# Nanobody designs against an AraC/XylS-type helix-turn-helix protein

The target was a Hyphomicrobiales protein containing an AraC/XylS-type helix-turn-helix domain, a fold typical of bacterial transcription regulators. The site was a mostly helical surface, with a few loop residues.

Target sequence: MIEQASAGTSLQAARRLIEANVPEPDLGPEFLCQRLGMSRAKLYRLFEPIGGVGAYIQQRRLTRAYHALTDPAQAHLYVGIIATRCGFGSASVFSRAFRQAFGLSPTDLRATHHHPDADNTNHADDNAFTSMRRQLLGMGAGRG

Starting nanobody (VHH): EVQLVESGGGLVQAGGSLRLSCVASGIISSDRLLAWYRQPPGNERDWVATIVRGRAHYADSVKGRFTVSRDNAKNTLYLQMNSLEPEDTATYYCWDFDLYIWGQGTLVTVSS

The predicted pose of the binder on its target:
Amino acid sequence: MIEQASAGTSLQAARRLIEANVPEPDLGPEFLCQRLGMSRAKLYRLFEPIGGVGAYIQQRRLTRAYHALTDPAQAHLYVGIIATRCGFGSASVFSRAFRQAFGLSPTDLRATHHHPDADNTNHADDNAFTSMRRQLLGMGAGRG
Amino acid sequence: EVQLVESGGGLVQAGGSLRLSCVASGIISSDRLLAWYRQPPGNERDWVATIVRGRAHYADSVKGRFTVSRDNAKNTLYLQMNSLEPEDTATYYCWDFDLYIWGQGTLVTVSS
């Protein structure tokens, strides 16, 4: 009987490597080819049935960002910090990709998910300014 | 290996209602990020609604008419569609962001 064979396929190994490295800005086809020991052509064929490796990586980053934006434990983090932790190097790239994938901005998702009436005046301009000031004060310092 | 299977599509008159189901072959916990998308004939797939941790978000075009819910004991995601319009004609897909899988889709046709 048998050495314990790998539990996954080459695709499954690539998916695990991607998931472990979502925060890395350099995660991409070259990163994966180097770590997996395969050519770009082989990598592209591997991911072609599920829409391509570039699209896959972006969806993993966006999914992690969605989870972070809707996680009560991360409600205090500035949206830009969450984007950076998910491997996005540009706030504009992040916001555009997020809106394309989910139909609303990261800021709107955060506000409406944690506060069910965020799209009406119950959270008033004063409350919105107070929340923004609190977030900004917390970004560069420890939790207070 | 998890699979998603949509059902409940069909032909309905404008103003009518349908409830779509998406059954997962594996466990879908409350923190699973799930969504409904739709693809109108000849068009790209459009986001309809997303649900995670008991909260749902909707595209503006369906707000107030569509409701997403989930039954975690049955591993099922639902889409209740009310006040249907011909513009809602599309193939509706269930999507699991965490597993990166689509269902096969269920066709909804709304006639005037």

Residues are numbered sequentially along each chain, without an antibody scheme. The structures were modeled, so every effect on binding is a prediction, not a measurement. Each design was made from, and compared with, the best so far, called the template. Edited residues belong to the binder, and their contact partners to the target.

1. In p.Leu33Asp/p.Arg55Tyr, CDR1 gave up a leucine lying against Thr63, Tyr66 and Phe102, and CDR2 an arginine that touched His113 and Pro116 and hydrogen-bonded to the His113 backbone. Predicted affinity decreased sharply, and no reliable binding mode emerged. Burying a carboxylate among aromatic rings was probably costly, though Tyr55 may have contributed.

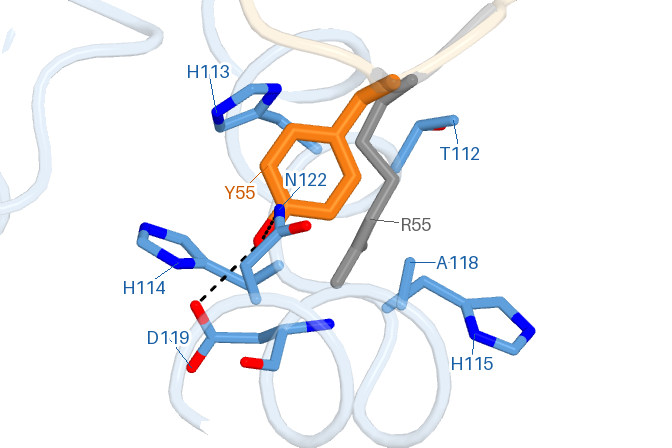
The p.Arg55Tyr edit near target Thr112, His113 and His114, with the old side chain gray, the new one orange and target residues blue. Dashes in these pictures mark polar contacts in a single prediction; the description keeps to bonds found in a majority of the models.

2. The CDR3 pair p.Phe97Trp/p.Tyr100Lys replaced two rings. Phe97 had touched Thr63 and Phe102, while Tyr100 lay against Ile50, Tyr56 and Gln59 and hydrogen-bonded to the Ile50 backbone. This design was far less likely to bind, by the model, and could not be placed with confidence. Tryptophan may have been too large, or lysine a poor substitute for a flat ring.

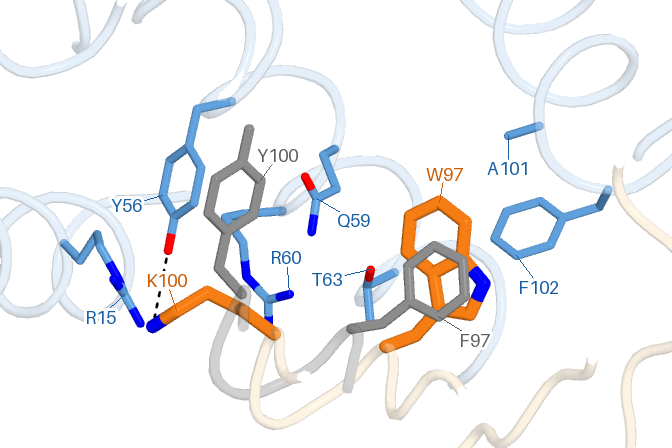
The p.Phe97Trp/p.Tyr100Lys edits with target Tyr56, Gln59, Arg60 and Phe102.

3. Next came p.Arg32Asn/p.Leu33Ile/p.Arg55Val. Arg32 had no lasting partner, Leu33 met Thr63, Tyr66 and Phe102, and Arg55 reached His113 and Pro116. The combination was expected to enhance affinity and became the template. In a shifted pose, Ile33 rested on Tyr66 and His67, Val55 rested on His113, and Asn32 stayed free. The backbone of binder Phe97 gained a hydrogen bond to Gln59, while binder Val52 left Thr70. Compact, branched side chains may have seated the loops better, but no edit could be credited alone.

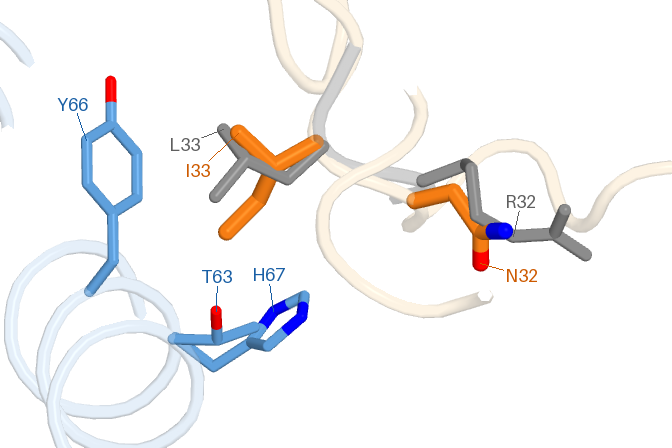
The p.Leu33Ile/p.Arg32Asn edits beside target Thr63, Tyr66 and His67, with the old binder laid onto the new pose.

4. With p.Asp98Glu/p.Leu99Glu/p.Tyr100His, three consecutive CDR3 residues changed. Asp98 had hydrogen-bonded to His67 and, through its backbone, to Arg60; the Leu99 backbone bound Arg15, and Tyr100 met Ile50, Tyr56 and Gln59. The edits were predicted to diminish binding. The His67 and Arg15 bonds survived and His100 bonded to Gln59, but position 98 lost Arg60 and position 100 lost its bond to the Ile50 backbone. Those losses probably outweighed the gains.

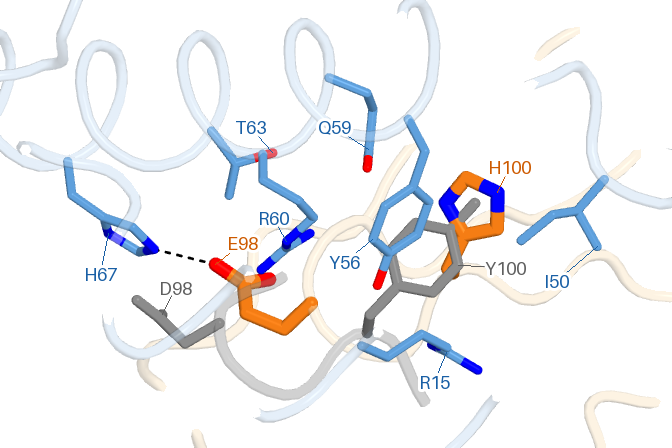
The p.Tyr100His/p.Asp98Glu edits with target Ile50, Tyr56, Gln59, Arg60 and His67.

5. Before p.Val55Ser/p.Trp95Tyr/p.Asp98His, Val55 leaned on His113, Trp95 grazed Gln59, and Asp98 linked Arg60 and His67. A large fall in predicted affinity followed. Ser55 hardly reached His113, and Tyr95 remained marginal. His98 touched Thr63 and bonded to His67 but lost Arg60, and binder Phe97 lost its bond to Gln59. The CDR2 packing and the CDR3 backbone anchoring both appeared to suffer.

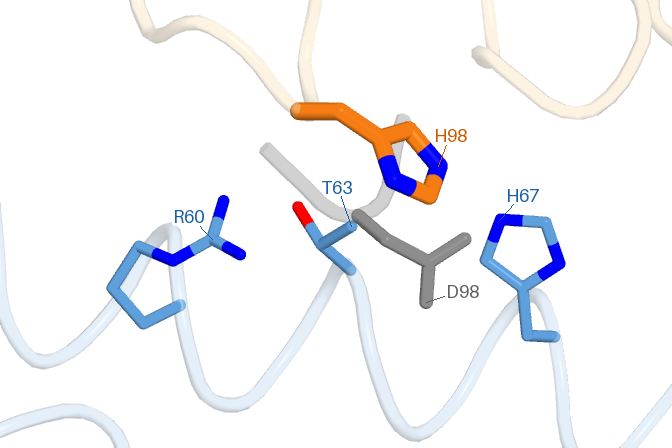
The p.Asp98His edit with target Arg60, Thr63 and His67.

6. The edits p.Val55Leu/p.His57Tyr enlarged a valine resting on His113 and a histidine that touched Leu104 and hydrogen-bonded to Thr112. By the model, the nanobody became less likely to bind. Leu55 kept His113, and Tyr57 covered Leu104 and Leu109 without the Thr112 bond. The pose moved, perhaps because CDR2 had little room for added bulk.

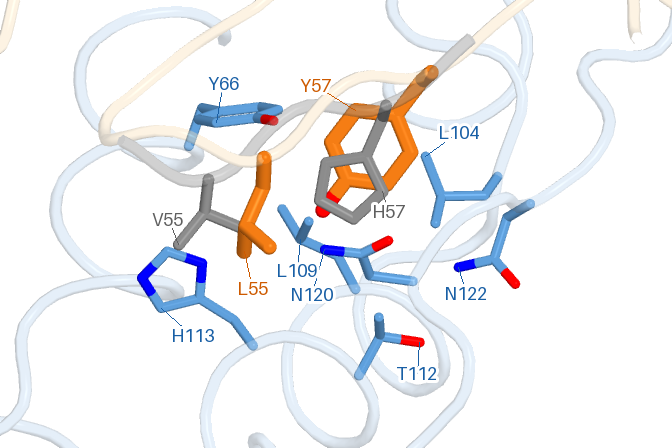
The p.His57Tyr/p.Val55Leu edits with target Leu104, Leu109, Thr112 and His113.

7. In p.Asp31Asn/p.Ala59His, the aspartate had only brushed His67 and the alanine had no regular partner. Predicted affinity was essentially unchanged, and the template was retained. Asn31 also brushed His67 and His59 found no partner, as might be expected at the edge of an interface.

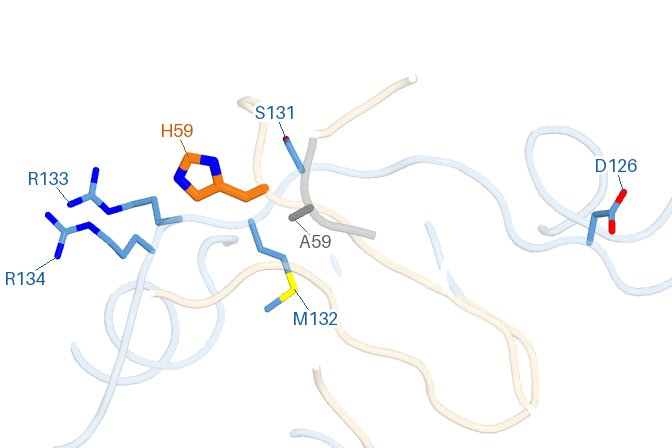
The p.Ala59His edit with target Asp126, Met132 and Arg133.

8. The pair p.Ile33Thr/p.Ala59Lys replaced the isoleucine on Tyr66 and His67, along with the unengaged alanine. It was expected to reduce affinity greatly, and no dependable complex was obtained. Since position 59 had tolerated histidine, the likelier cause was a smaller, polar residue at position 33, although the lysine's charge could not be excluded.

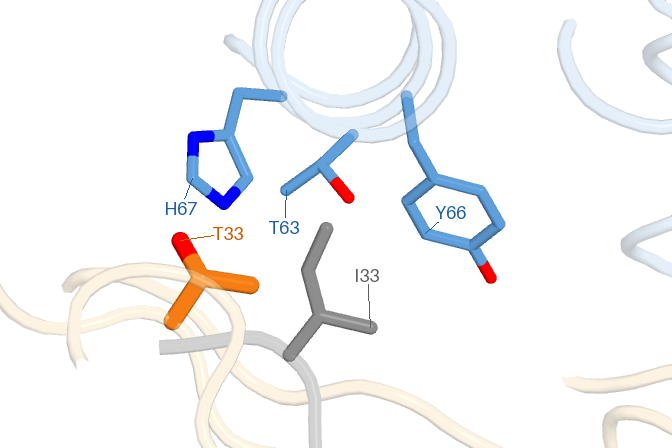
The p.Ile33Thr edit with target Thr63, Tyr66 and His67.

9. In CDR2, p.Val52Gly/p.His57Ser trimmed a valine touching Tyr66 and the histidine that met Leu104 and Thr112. The pair was predicted to boost binding greatly, and this design became the template. The nanobody adopted a different pose, with the Gly52 backbone hydrogen-bonded to Tyr66 and Ser57 to the Phe102 backbone. Binder Arg53 now engaged Tyr66, His67, Thr70 and His113. Removing bulk probably let the loop settle closer, though the two edits were not tested separately.

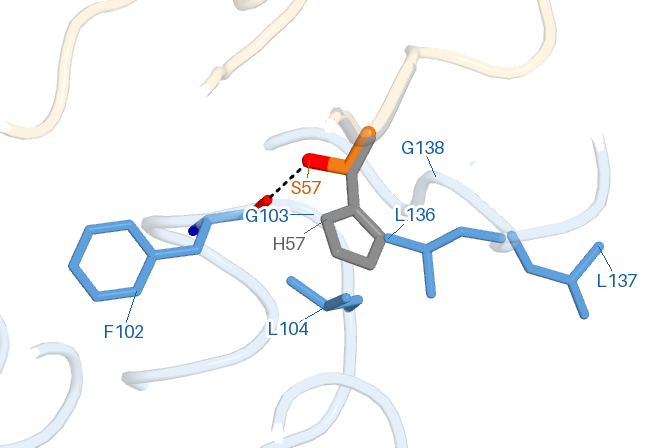
The p.His57Ser edit near target Phe102, Gly103 and Leu104, with the old binder laid onto the new pose.

10. Ahead of p.Gly52Phe/p.Tyr58Phe/p.Asp98Gly, Gly52 bonded to Tyr66, Tyr58 had no consistent contact, and Asp98 held Arg60 and His67. Predicted affinity dropped steeply. In a changed pose, Phe52 spread over Tyr66, His67, Thr70 and His113, while Phe58 skimmed Thr130 and Gly98 skimmed Arg15 and Arg60. The added packing apparently could not repay the hydrogen bonds lost at positions 52 and 98.

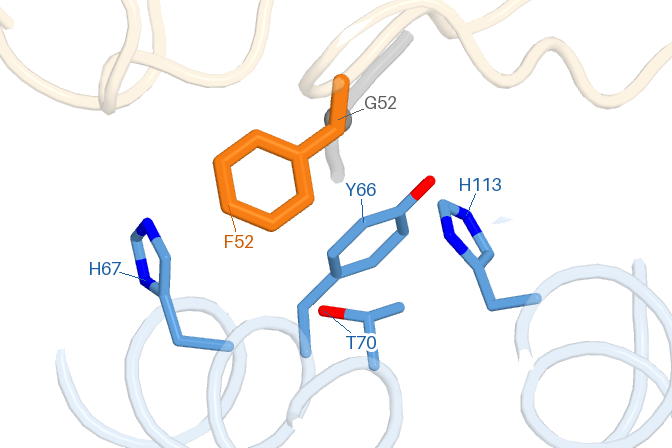
The p.Gly52Phe edit with target Tyr66, His67, Thr70 and His113.

11. The edits p.Gly52Ala/p.Ala56Tyr added a methyl to the glycine bonded to Tyr66 and a ring at a position with no stable contact. The result was much less likely to bind, by the model. Ala52 touched Tyr66 without the bond, Tyr56 of the binder reached His123, and binder Arg53 lost Tyr66, His67 and Thr70. Even a methyl may have displaced this loop, though the tyrosine could share responsibility.

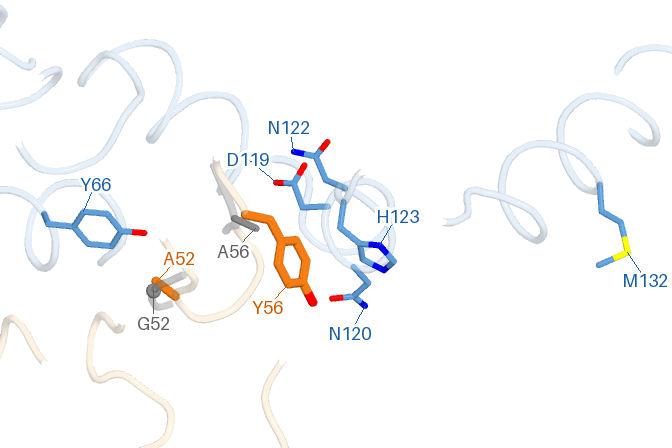
The p.Ala56Tyr/p.Gly52Ala edits with target Tyr66, Asn122 and His123.

12. For p.Thr50Leu/p.Tyr58Arg, the threonine had glancing contact with Ala101 and Phe102, and the tyrosine had no steady partner. The model predicted about the same affinity, so neither edit was kept. Leu50 packed against Phe102 and Arg58 formed a salt bridge with Asp119, while binder Arg53 traded its His67 bond for one to the Thr70 backbone. An exposed salt bridge may add little, because water competes for both charges.

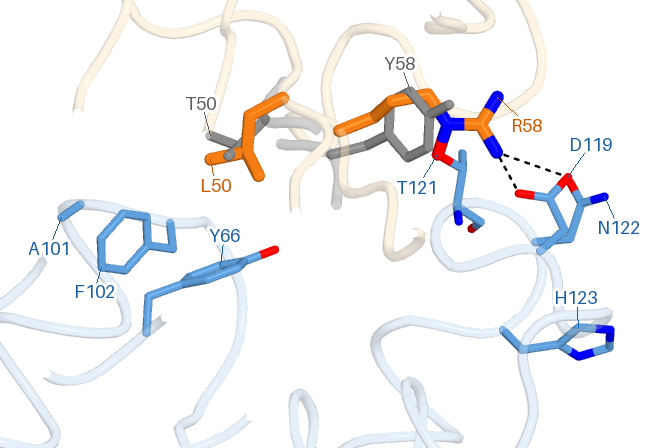
The p.Tyr58Arg/p.Thr50Leu edits with target Ala101, Phe102 and Asp119.

13. The pair p.Val55Asp/p.Tyr100Phe altered a valine now nestled among Leu109, Thr112 and His113, and the tyrosine bonded to the Ile50 backbone. It was predicted to diminish binding severely. Asp55 bonded to His113 but left the other two, Phe100 kept the ring contacts without the hydrogen bond, and binder Arg53 lost Tyr66 and His67. Both the charge on a partly nonpolar patch and the missing hydroxyl were plausible causes.

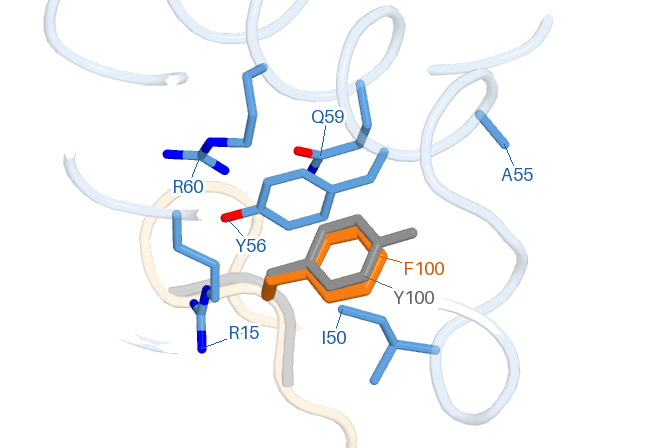
The p.Tyr100Phe edit with target Ile50, Tyr56 and Gln59.

14. In p.Gly54Leu/p.Phe97Tyr/p.Tyr100Arg, the glycine had been free, Phe97 met Gln59, Arg60 and Phe102, and Tyr100 met Ile50, Tyr56 and Gln59. A large decrease in affinity was predicted. Leu54 reached His113 and Tyr97 bonded to the Ala101 backbone, but binder Arg53 lost Tyr66, His67 and Thr70. Arg100 bonded to Gln59, abandoned Ile50 and lay close to target Arg60, where the like charges probably repelled.

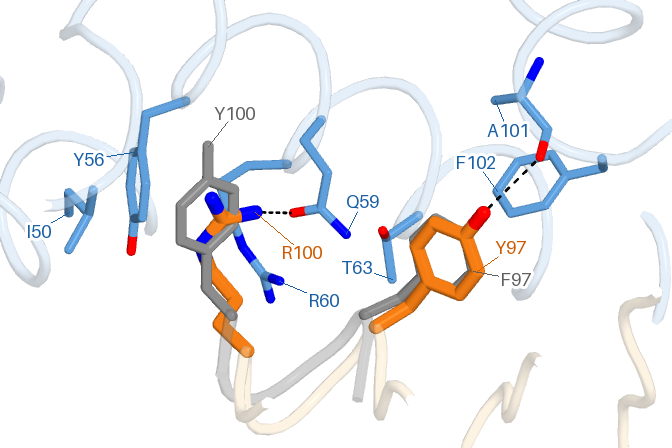
The p.Tyr100Arg/p.Phe97Tyr edits with target Ile50, Gln59, Arg60, Ala101 and Phe102.

15. The edits p.Ile51Gly/p.Ser57Phe/p.Tyr100Trp removed an isoleucine with no regular target contact and two hydroxyls bonded to the backbones of Phe102 and Ile50, respectively. Together they were expected to reduce affinity substantially. The nanobody took another pose, with Phe57 on Leu104, Leu109, Asn122 and His123, and Trp100 on Tyr56, Gln59, Leu136 and Met139. Broader packing seemingly failed to replace the two bonds, and Gly51, still making no contact, may have loosened CDR2.

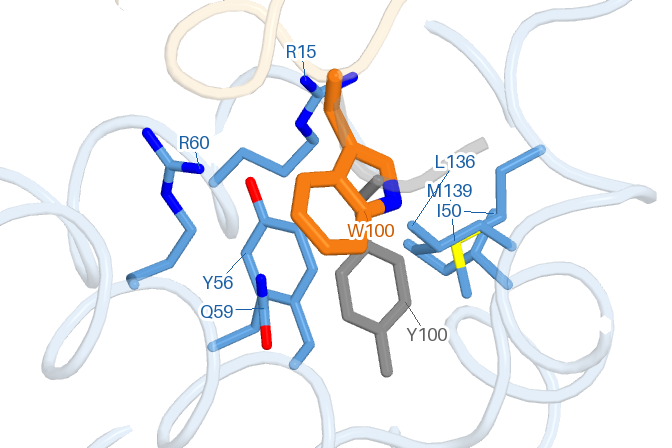
The p.Tyr100Trp edit with target Ile50, Tyr56, Gln59, Leu136 and Met139.

16. With p.Asp31Asn/p.Arg53Leu, the aspartate grazing His67 changed alongside an arginine that lay on Tyr66 and Thr70, bonded to His67 and bound His113 through its backbone. Predicted affinity held roughly level, and the template stayed. Asn31 remained peripheral, and Leu53 kept all the arginine's contacts except the His67 bond. Position 53 therefore seemed to depend on aliphatic packing and its backbone more than on charge.

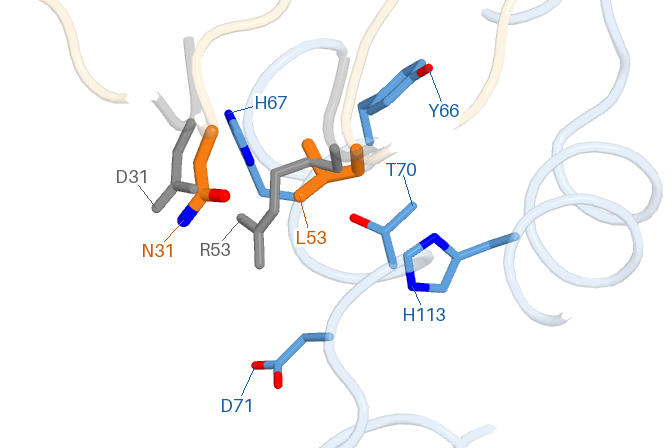
The p.Arg53Leu/p.Asp31Asn edits with target Tyr66, His67, Thr70 and His113.

17. The pair p.Gly52Tyr/p.Asp98Gly replaced the glycine bonded to Tyr66 and the aspartate joining Arg60 and His67. By the model, binding became far less likely. Tyr52 covered Tyr66, His67 and Thr70 and bonded to His67, while binder Arg53 lost those same three residues. Gly98 made only faint contact with Arg15 and Arg60. The ring probably pushed its neighbor aside while CDR3 lost an anchor.

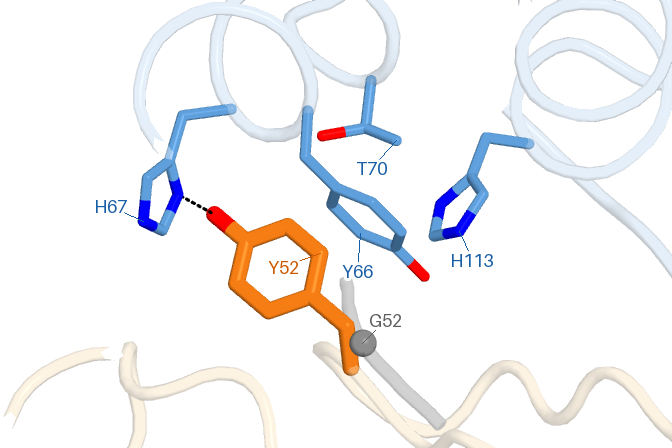
The p.Gly52Tyr edit with target Tyr66, His67, Thr70 and His113.

Design 9 was the best overall, carrying p.Arg32Asn/p.Leu33Ile/p.Val52Gly/p.Arg55Val/p.His57Ser. Its interface was confidently modeled, and its predicted affinity was far above that of the start.

Final sequence: EVQLVESGGGLVQAGGSLRLSCVASGIISSDNILAWYRQPPGNERDWVATIGRGVASYADSVKGRFTVSRDNAKNTLYLQMNSLEPEDTATYYCWDFDLYIWGQGTLVTVSS

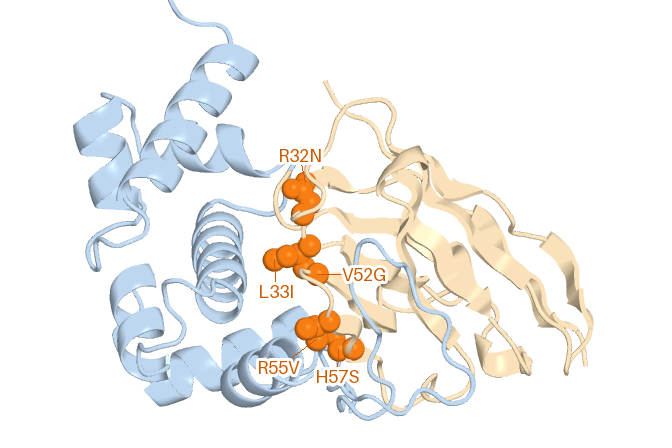
The final complex, with the target pale blue, the binder pale orange and side chains that differ from the start as orange spheres.

For this target, the predictions favored a compact CDR2. That meant glycine at binder position 52 beside Tyr66, serine at 57 bonded to the Phe102 backbone, valine at 55 against Leu109, Thr112 and His113, and arginine or leucine at 53 across Tyr66 and Thr70. Binder Ile33 and framework Trp47 supplied nonpolar cover around target Phe102. In CDR3, the predictions favored keeping Phe97 against Gln59 and Phe102, Asp98 bonded to Arg60 and His67, the Leu99 backbone bonded to Arg15, and Tyr100 with its hydroxyl on the Ile50 backbone.

They argued against polar residues at binder positions 33 and 55, rings at 52 or 57, and positive charge at 100 near target Arg60. Because edits always came in groups, these preferences remain inferences, but extra contact area repeatedly failed to make up for lost hydrogen bonds involving either chain's backbone.